Engineer: What is the target?

Analyst: It is an HTH LytTR-type domain-containing protein from Betaproteobacteria, possibly just one domain of it. The structures and binding effects discussed here are inferred by computation, not observed.

Engineer: The target sequence is: MESAIGWEAAHRGPESTSKRRRLALKSGSRTFLVDVEQVDWVEAAGNYLVFHAGRERYTVRLTMREMEPRLAAANIVRIHKSTFVNLDRVKSIEPIHAGDHLVTLQDGTELVMSRTYRPRVNAALFLDDSPR

The starting design, a 90-residue minibinder, is: MPTVEEFWRFVRENPRKMYALSVQLADDEPESELPRLIERLRAAKGDLYAAELNGDPAGVVEERERAYRRAFRRLADEWGRRLLARLRAQ

Modelled complex:
Amino acid sequence: MESAIGWEAAHRGPESTSKRRRLALKSGSRTFLVDVEQVDWVEAAGNYLVFHAGRERYTVRLTMREMEPRLAAANIVRIHKSTFVNLDRVKSIEPIHAGDHLVTLQDGTELVMSRTYRPRVNAALFLDDSPR
Amino acid sequence: MPTVEEFWRFVRENPRKMYALSVQLADDEPESELPRLIERLRAAKGDLYAAELNGDPAGVVEERERAYRRAFRRLADEWGRRLLARLRAQ
Repeated sequence: MESAIGWEAAHRGPESTSKRRRLALKSGSRTFLVDVEQVDWVEAAGNYLVFHAGRERYTVRLTMREMEPRLAAANIVRIHKSTFVNLDRVKSIEPIHAGDHLVTLQDGTELVMSRTYRPRVNAALFLDDSPR
Repeated sequence: MPTVEEFWRFVRENPRKMYALSVQLADDEPESELPRLIERLRAAKGDLYAAELNGDPAGVVEERERAYRRAFRRLADEWGRRLLARLRAQ
């Protein structure tokens, strides 16, 4: 059975094969092909991850640990033991208490970044830092 | 000191912020009931969203929604109780 990465390569046309990645998210008997760049944030919810992409939600039986390496090539980083966020969707980051921060997305969604994950998020922001 | 009415208006108008503040407080008070109540709310959410996505019968979805709302109210109640206890201790 092909991996999600193999599916991605097989389903792209020549002009887009190097630039866009799709996730194959299985829920029951259905598989959703979701453009990684359309994902706004992901949350752990019991035995599931919920992928938020605009108005769509995809609820799949995966763990944060299983998903993290598959998101490493995208600008989607872990901010909490229960949350990934697409850094391209972040509007603001502000302190709450004792090193924890409130991350507000462009659509108004409010998420907690725990102090434990703050260094990783800072590193991801600096790795994407290009002077303009 | 906030009234009971003011508290529930905040929760009703700011459910995501209430949730975020409860998670932060649970980190500071791990011996409280907050960690357990947060985990129950997360599990109820996952069960509800999975039932919706899978097209489960409406009665199943409604039961999962009720469980989610109950878990939310229990978390909000405990968070509010702890806030009031802190204010009374001053």

Where does it sit?

Analyst: Its second and third helices lie against a surface made mostly of strands. Helix 2 faces the target's H80, D100, E110 and R115, while helix 3 faces the target's E43, Y48, V50, R57 and T59.

Engineer: The first variant changes the binder by D27E, K45F and Y49F. D27 sits near the target's like-charged D100, K45 forms a salt bridge with its E43, and Y49 rests against its V50, R57 and T59, hydrogen-bonding to R57. What happens?

Analyst: Predicted affinity falls sharply, and no reliable pose emerges. Losing a salt bridge and a hydrogen bond may contribute, but the three effects cannot be separated.

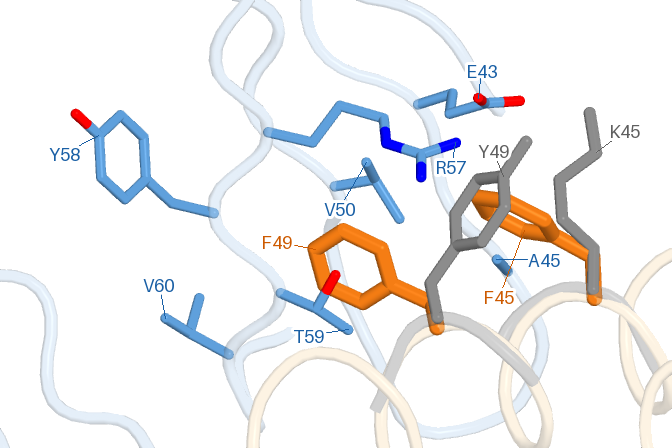
Y49F and K45F laid onto the earlier pose near the target's E43, V50, R57 and T59, with old side chains gray, new ones orange and target residues blue. Dashes in these pictures mark polar contacts in a single prediction; the text follows the consensus of the predictions, so the two can differ.

Engineer: What about Q24T, R42G and A50K? Q24 touches the target's H97 and D100, R42 hydrogen-bonds to its S82, and A50 meets its Y48.

Analyst: Computed binding goes down. The pose shifts: T24 hydrogen-bonds to the target's D100 and K50 still meets its Y48, but G42 cannot reach its S82, and the binder's Y49 leaves R57. The new contacts apparently do not offset the losses.

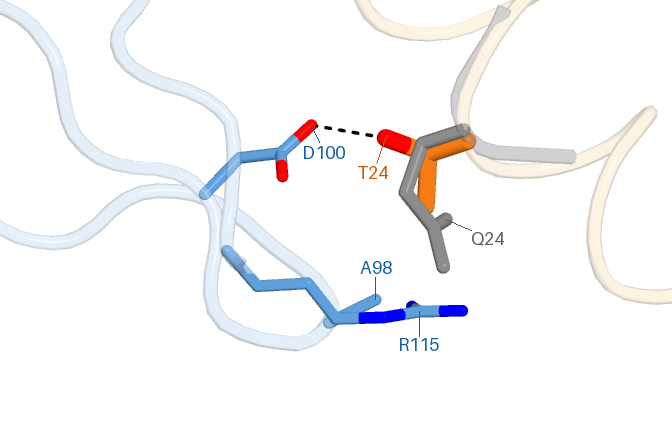
Q24T near the target's D100 and R115, with the old binder laid onto the new pose.

Engineer: And D27N alone, removing the negative charge beside the target's D100?

Analyst: It is predicted to bind far more weakly, with no dependable placement. Relieving repulsion would ordinarily help, so the contacts do not explain this.

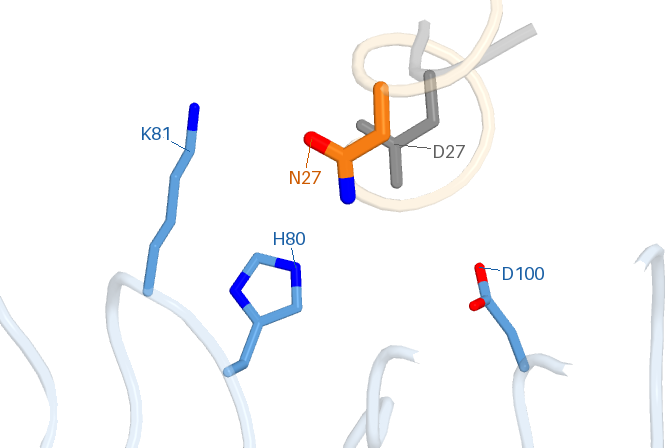
D27N with the target's H80, K81 and D100.

Engineer: Next are K17Y, G46W and Y49D. K17 pairs with the target's E110, G46 grazes its A45, Y48 and T59, and Y49 covers its V50, R57 and T59.

Analyst: That comes out far behind in the prediction, and its position is uncertain. A lost salt bridge, crowding by tryptophan or the missing aromatic ring could each matter. The starting design remains the best design so far.

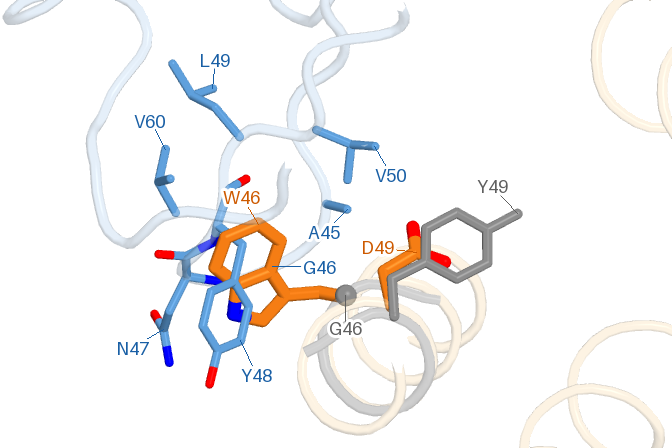
G46W and Y49D laid onto the earlier pose near the target's A45, Y48 and V50.

Engineer: D47 on helix 3 only brushes the target's Y48. What does D47E do?

Analyst: Predicted affinity rises, and the replacement is carried forward. E47 lies against that tyrosine, although the binder's Y49 loses its hydrogen bond to the target's R57. The extra methylene probably supplies reach, though the contact is faint in later models.

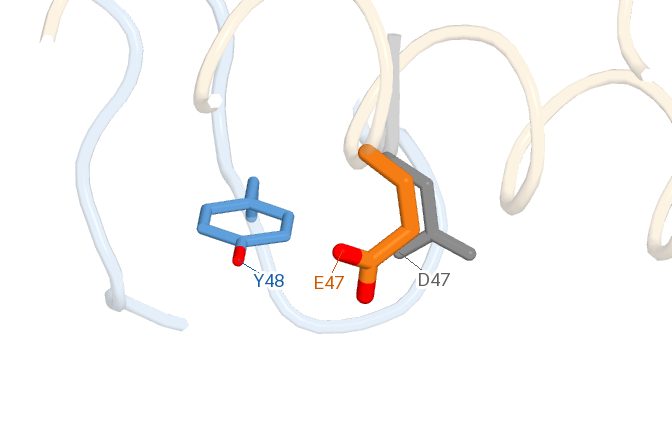
D47E beside the target's Y48.

Engineer: Now L53E, also on helix 3. The leucine contacts the target's S27, F32 and T59, with a backbone hydrogen bond to its R30.

Analyst: Computed binding goes up, making this the best design so far. E53 forms a salt bridge with the target's R57, hydrogen-bonds to its S27 and to T59's side chain and backbone, and lies against its Y58 and T59. The binder's N54 gives up its bond to S27. A carboxylate seems to suit this cluster of hydrogen-bond donors better than leucine does.

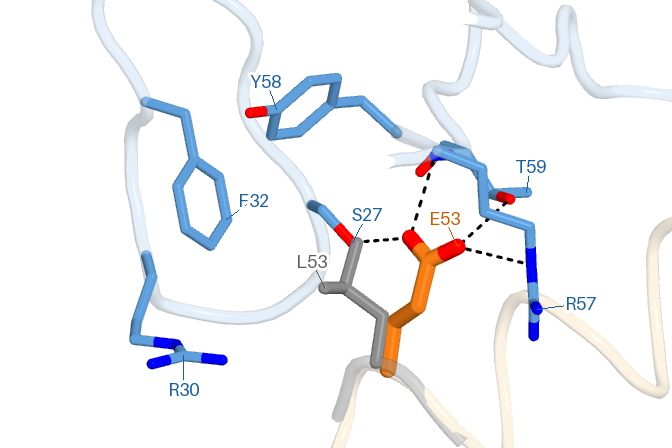
L53E among the target's S27, R30, F32, R57, Y58 and T59.

Engineer: How do R16W, A43K and G46L fare? R16 skims the target's W41 and T109, A43 its A45 and G46, and the binder's G46 its A45, Y48 and T59.

Analyst: Predicted affinity drops steeply, leaving no trustworthy pose. Larger residues may not fit at 43 or 46, but no variant tests either alone.

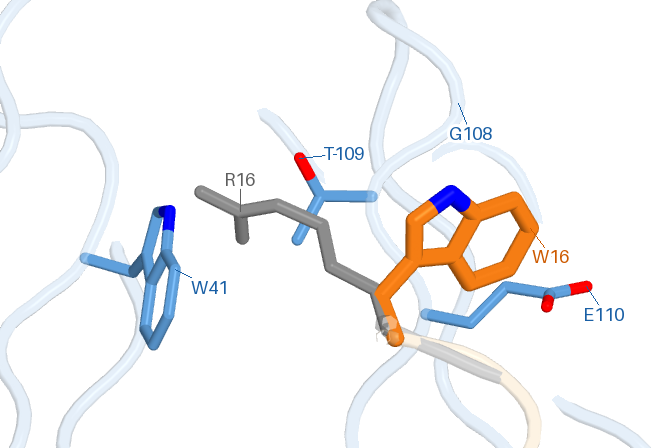
R16W laid onto the earlier pose near the target's W41, T109 and E110.

Engineer: Take V23I, E47D and Y49D. V23 sits against the target's H80 and V112, E47 lightly touches its Y48, and Y49 spans its V50, R57 and T59.

Analyst: The variant scores far below the best design so far, and the prediction cannot place it securely. It undoes the helpful replacement at 47 and removes the ring at 49, while isoleucine's share is unknown.

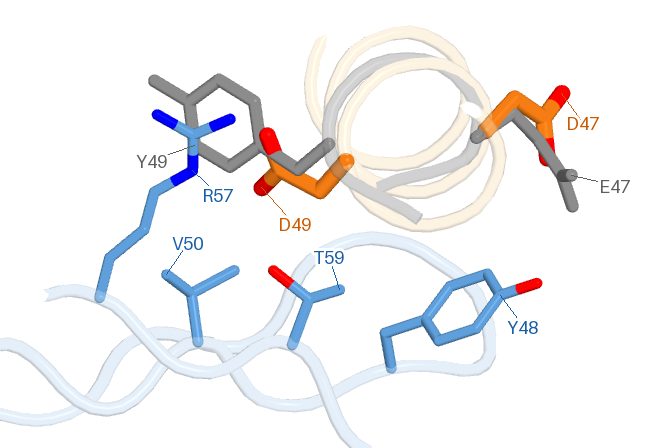
Y49D and E47D laid onto the earlier pose near the target's Y48, V50, R57 and T59.

Engineer: Suppose E47D and Y49D come with A50D instead, replacing the alanine against the target's Y48?

Analyst: Computed binding goes down a long way, again without a settled pose. Clustered carboxylates may be costly to bury. Every variant containing Y49D does badly in the predictions, though it never appears alone.

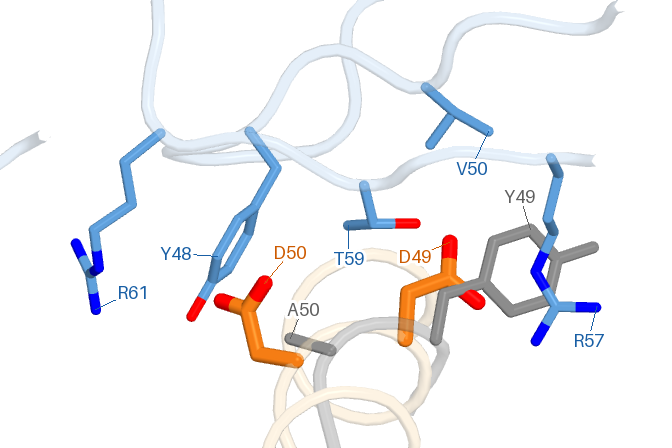
Y49D and A50D laid onto the earlier pose near the target's Y48, V50, R57 and T59.

Engineer: What about R42F? The arginine contacts the target's A45 and S82, hydrogen-bonding to the serine.

Analyst: It is predicted to bind more weakly. F42 keeps only the A45 contact. Like the earlier glycine, it has no side-chain donor for the target's S82, which suggests that bond is useful.

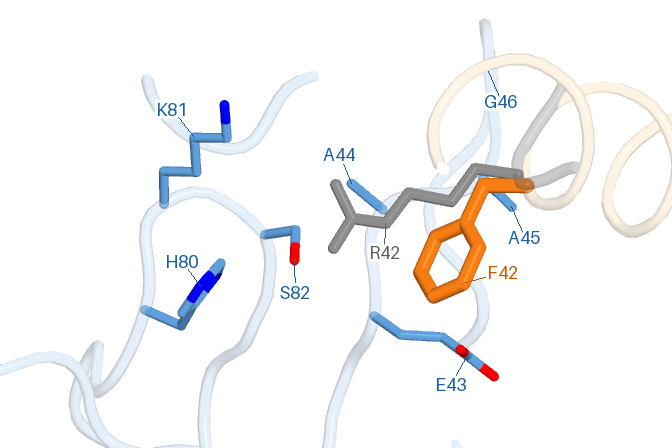
R42F near the target's A45, K81 and S82.

Engineer: E39 on helix 3 just reaches the target's K81. And with E39D?

Analyst: Predicted affinity is essentially unchanged, so E39 stays. The shorter aspartate makes no lasting target contact, and there was probably little to lose.

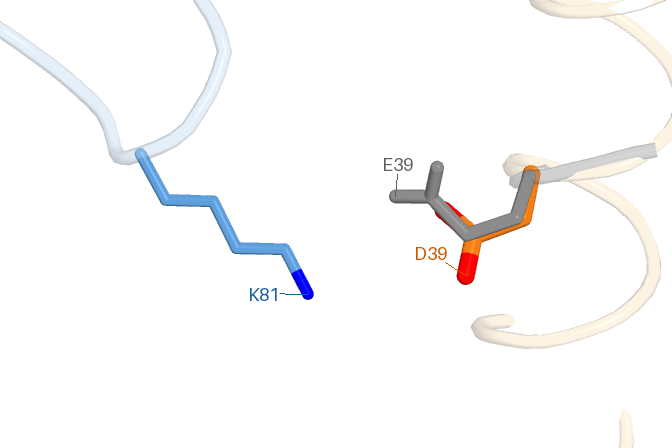
E39D with the target's K81.

Engineer: By now D27 hydrogen-bonds to the target's H80 while still neighbouring its D100. What does D27S do?

Analyst: It comes out about level in the prediction and is not kept. The binder's S27 and Q24 both hydrogen-bond to the target's D100, perhaps offsetting the lost H80 bond. Since serine is tolerated, lost charge alone cannot explain the asparagine result.

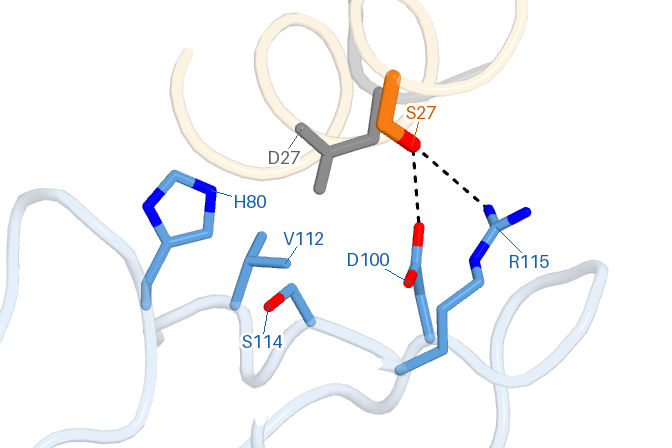
D27S near the target's H80, D100 and R115.

Engineer: Then combine D27S with Q24R and A50V. Q24 lies against the target's I96 and D100, D27 bonds to its H80, and A50 touches its Y48.

Analyst: Predicted affinity falls a great deal. R24 contacts the target's I96 and H97, bonding to H97's backbone, S27 hardly reaches its D100, and V50 meets its Y48 and T59. Two salt bridges disappear: binder K17 to target E110, and binder D28 to target R115. The larger side chains may unseat helix 2, but neither is isolated.

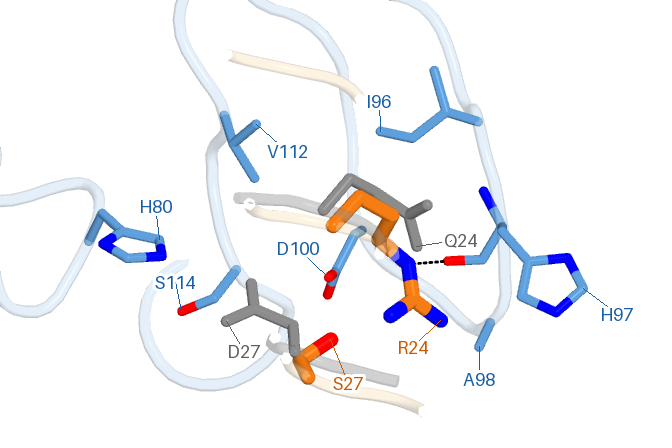
Q24R and D27S near the target's H80, I96, H97 and D100.

Engineer: How about Y49W, replacing the tyrosine over the target's V50, R57 and T59?

Analyst: Computed binding goes down. W49 keeps those contacts and adds the target's H52, while the binder's R42 sits less snugly against the target's S82. The larger ring may fit less well despite touching more.

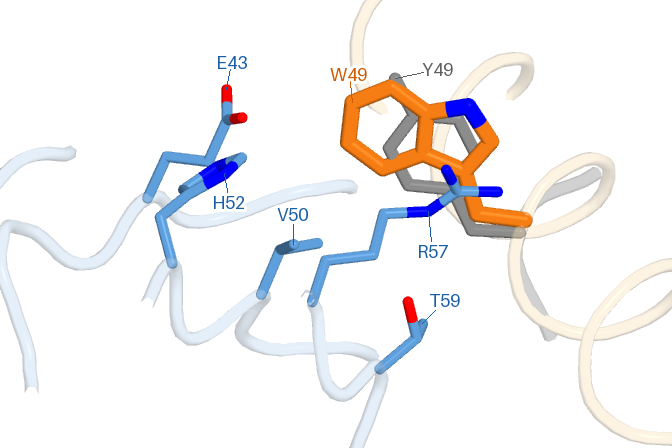
Y49W with the target's V50, H52, R57 and T59.

Engineer: Consider M1P at the binder's N-terminus, I38V in helix 3 and D77E in helix 4. None of the old residues touches the target consistently.

Analyst: The variant is predicted to bind more tightly and becomes the best design so far. The new residues also stay clear of the target. Elsewhere, the binder's L21 meets the target's I96, Q24 gains contact with its V112 and a hydrogen bond to its D100, and D27 no longer sits close to D100. Helix 2 may be seated better through an indirect effect, with no single replacement earning the credit.

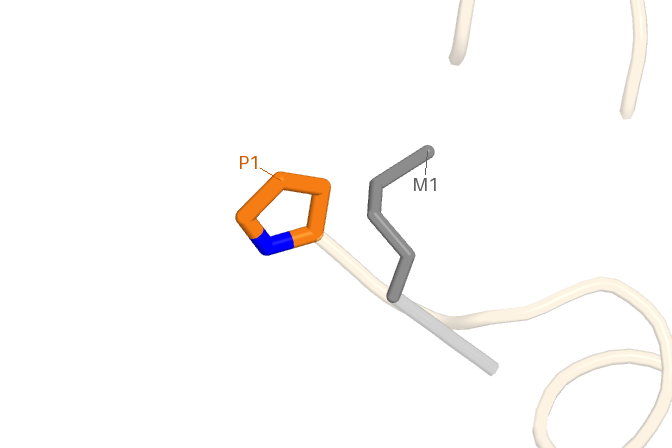
M1P, with no target residue close enough to be drawn.

Engineer: A20 on helix 2 only grazes the target's L102, E110 and V112. What follows from A20G?

Analyst: It comes out far behind in the prediction and is dropped. G20 just skims the target's V112. The binder's K17, L21 and V23 lose packing against the target's E110, I96 and V112 respectively, and D27 is again near its D100. Glycine removes a methyl group and favors helices less, so it probably loosens this stretch.

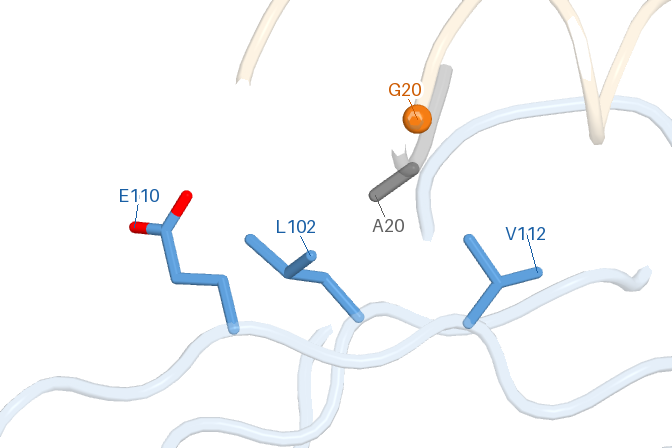
A20G near the target's L102, E110 and V112.

Engineer: Which design is best overall?

Analyst: The one carrying D47E, L53E, M1P, I38V and D77E. Its modelled interface is confident, and it scores far above the start in predicted binding.

Its sequence is: PPTVEEFWRFVRENPRKMYALSVQLADDEPESELPRLVERLRAAKGELYAAEENGDPAGVVEERERAYRRAFRRLAEEWGRRLLARLRAQ

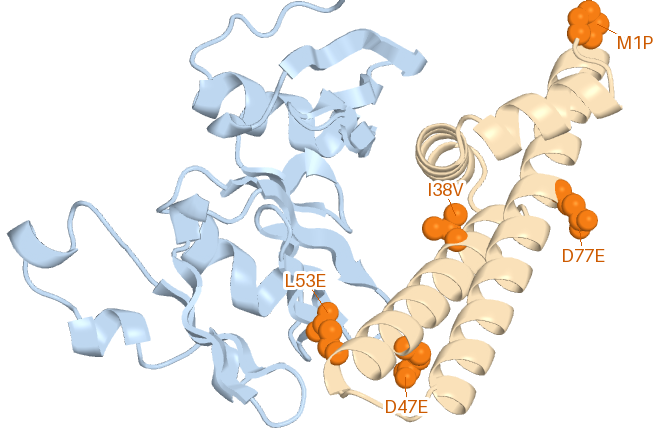
The final complex, with the target pale blue, the binder pale orange and side chains differing from the start as orange spheres.

Engineer: What does this target want from a binder?

Analyst: On helix 3, the predictions favor glutamate at 53 for the target's S27, R57 and T59, tyrosine at 49 over its V50, glutamate at 47 near its Y48, and arginine at 42 for its S82. On helix 2, they favor alanine at 20, with L21, V23 and Q24 covering the target's H80, I96 and V112. Salt bridges join the binder's K17, D28, K45 and E52 to the target's E110, R115, E43 and R57 respectively, though none is tested alone.

The predictions disfavor glycine at 20, asparagine at 27, phenylalanine at 42 and tryptophan at 49. With less certainty, because they appear only in combinations, they also argue against aspartate at 49 and larger side chains at 46 and 50.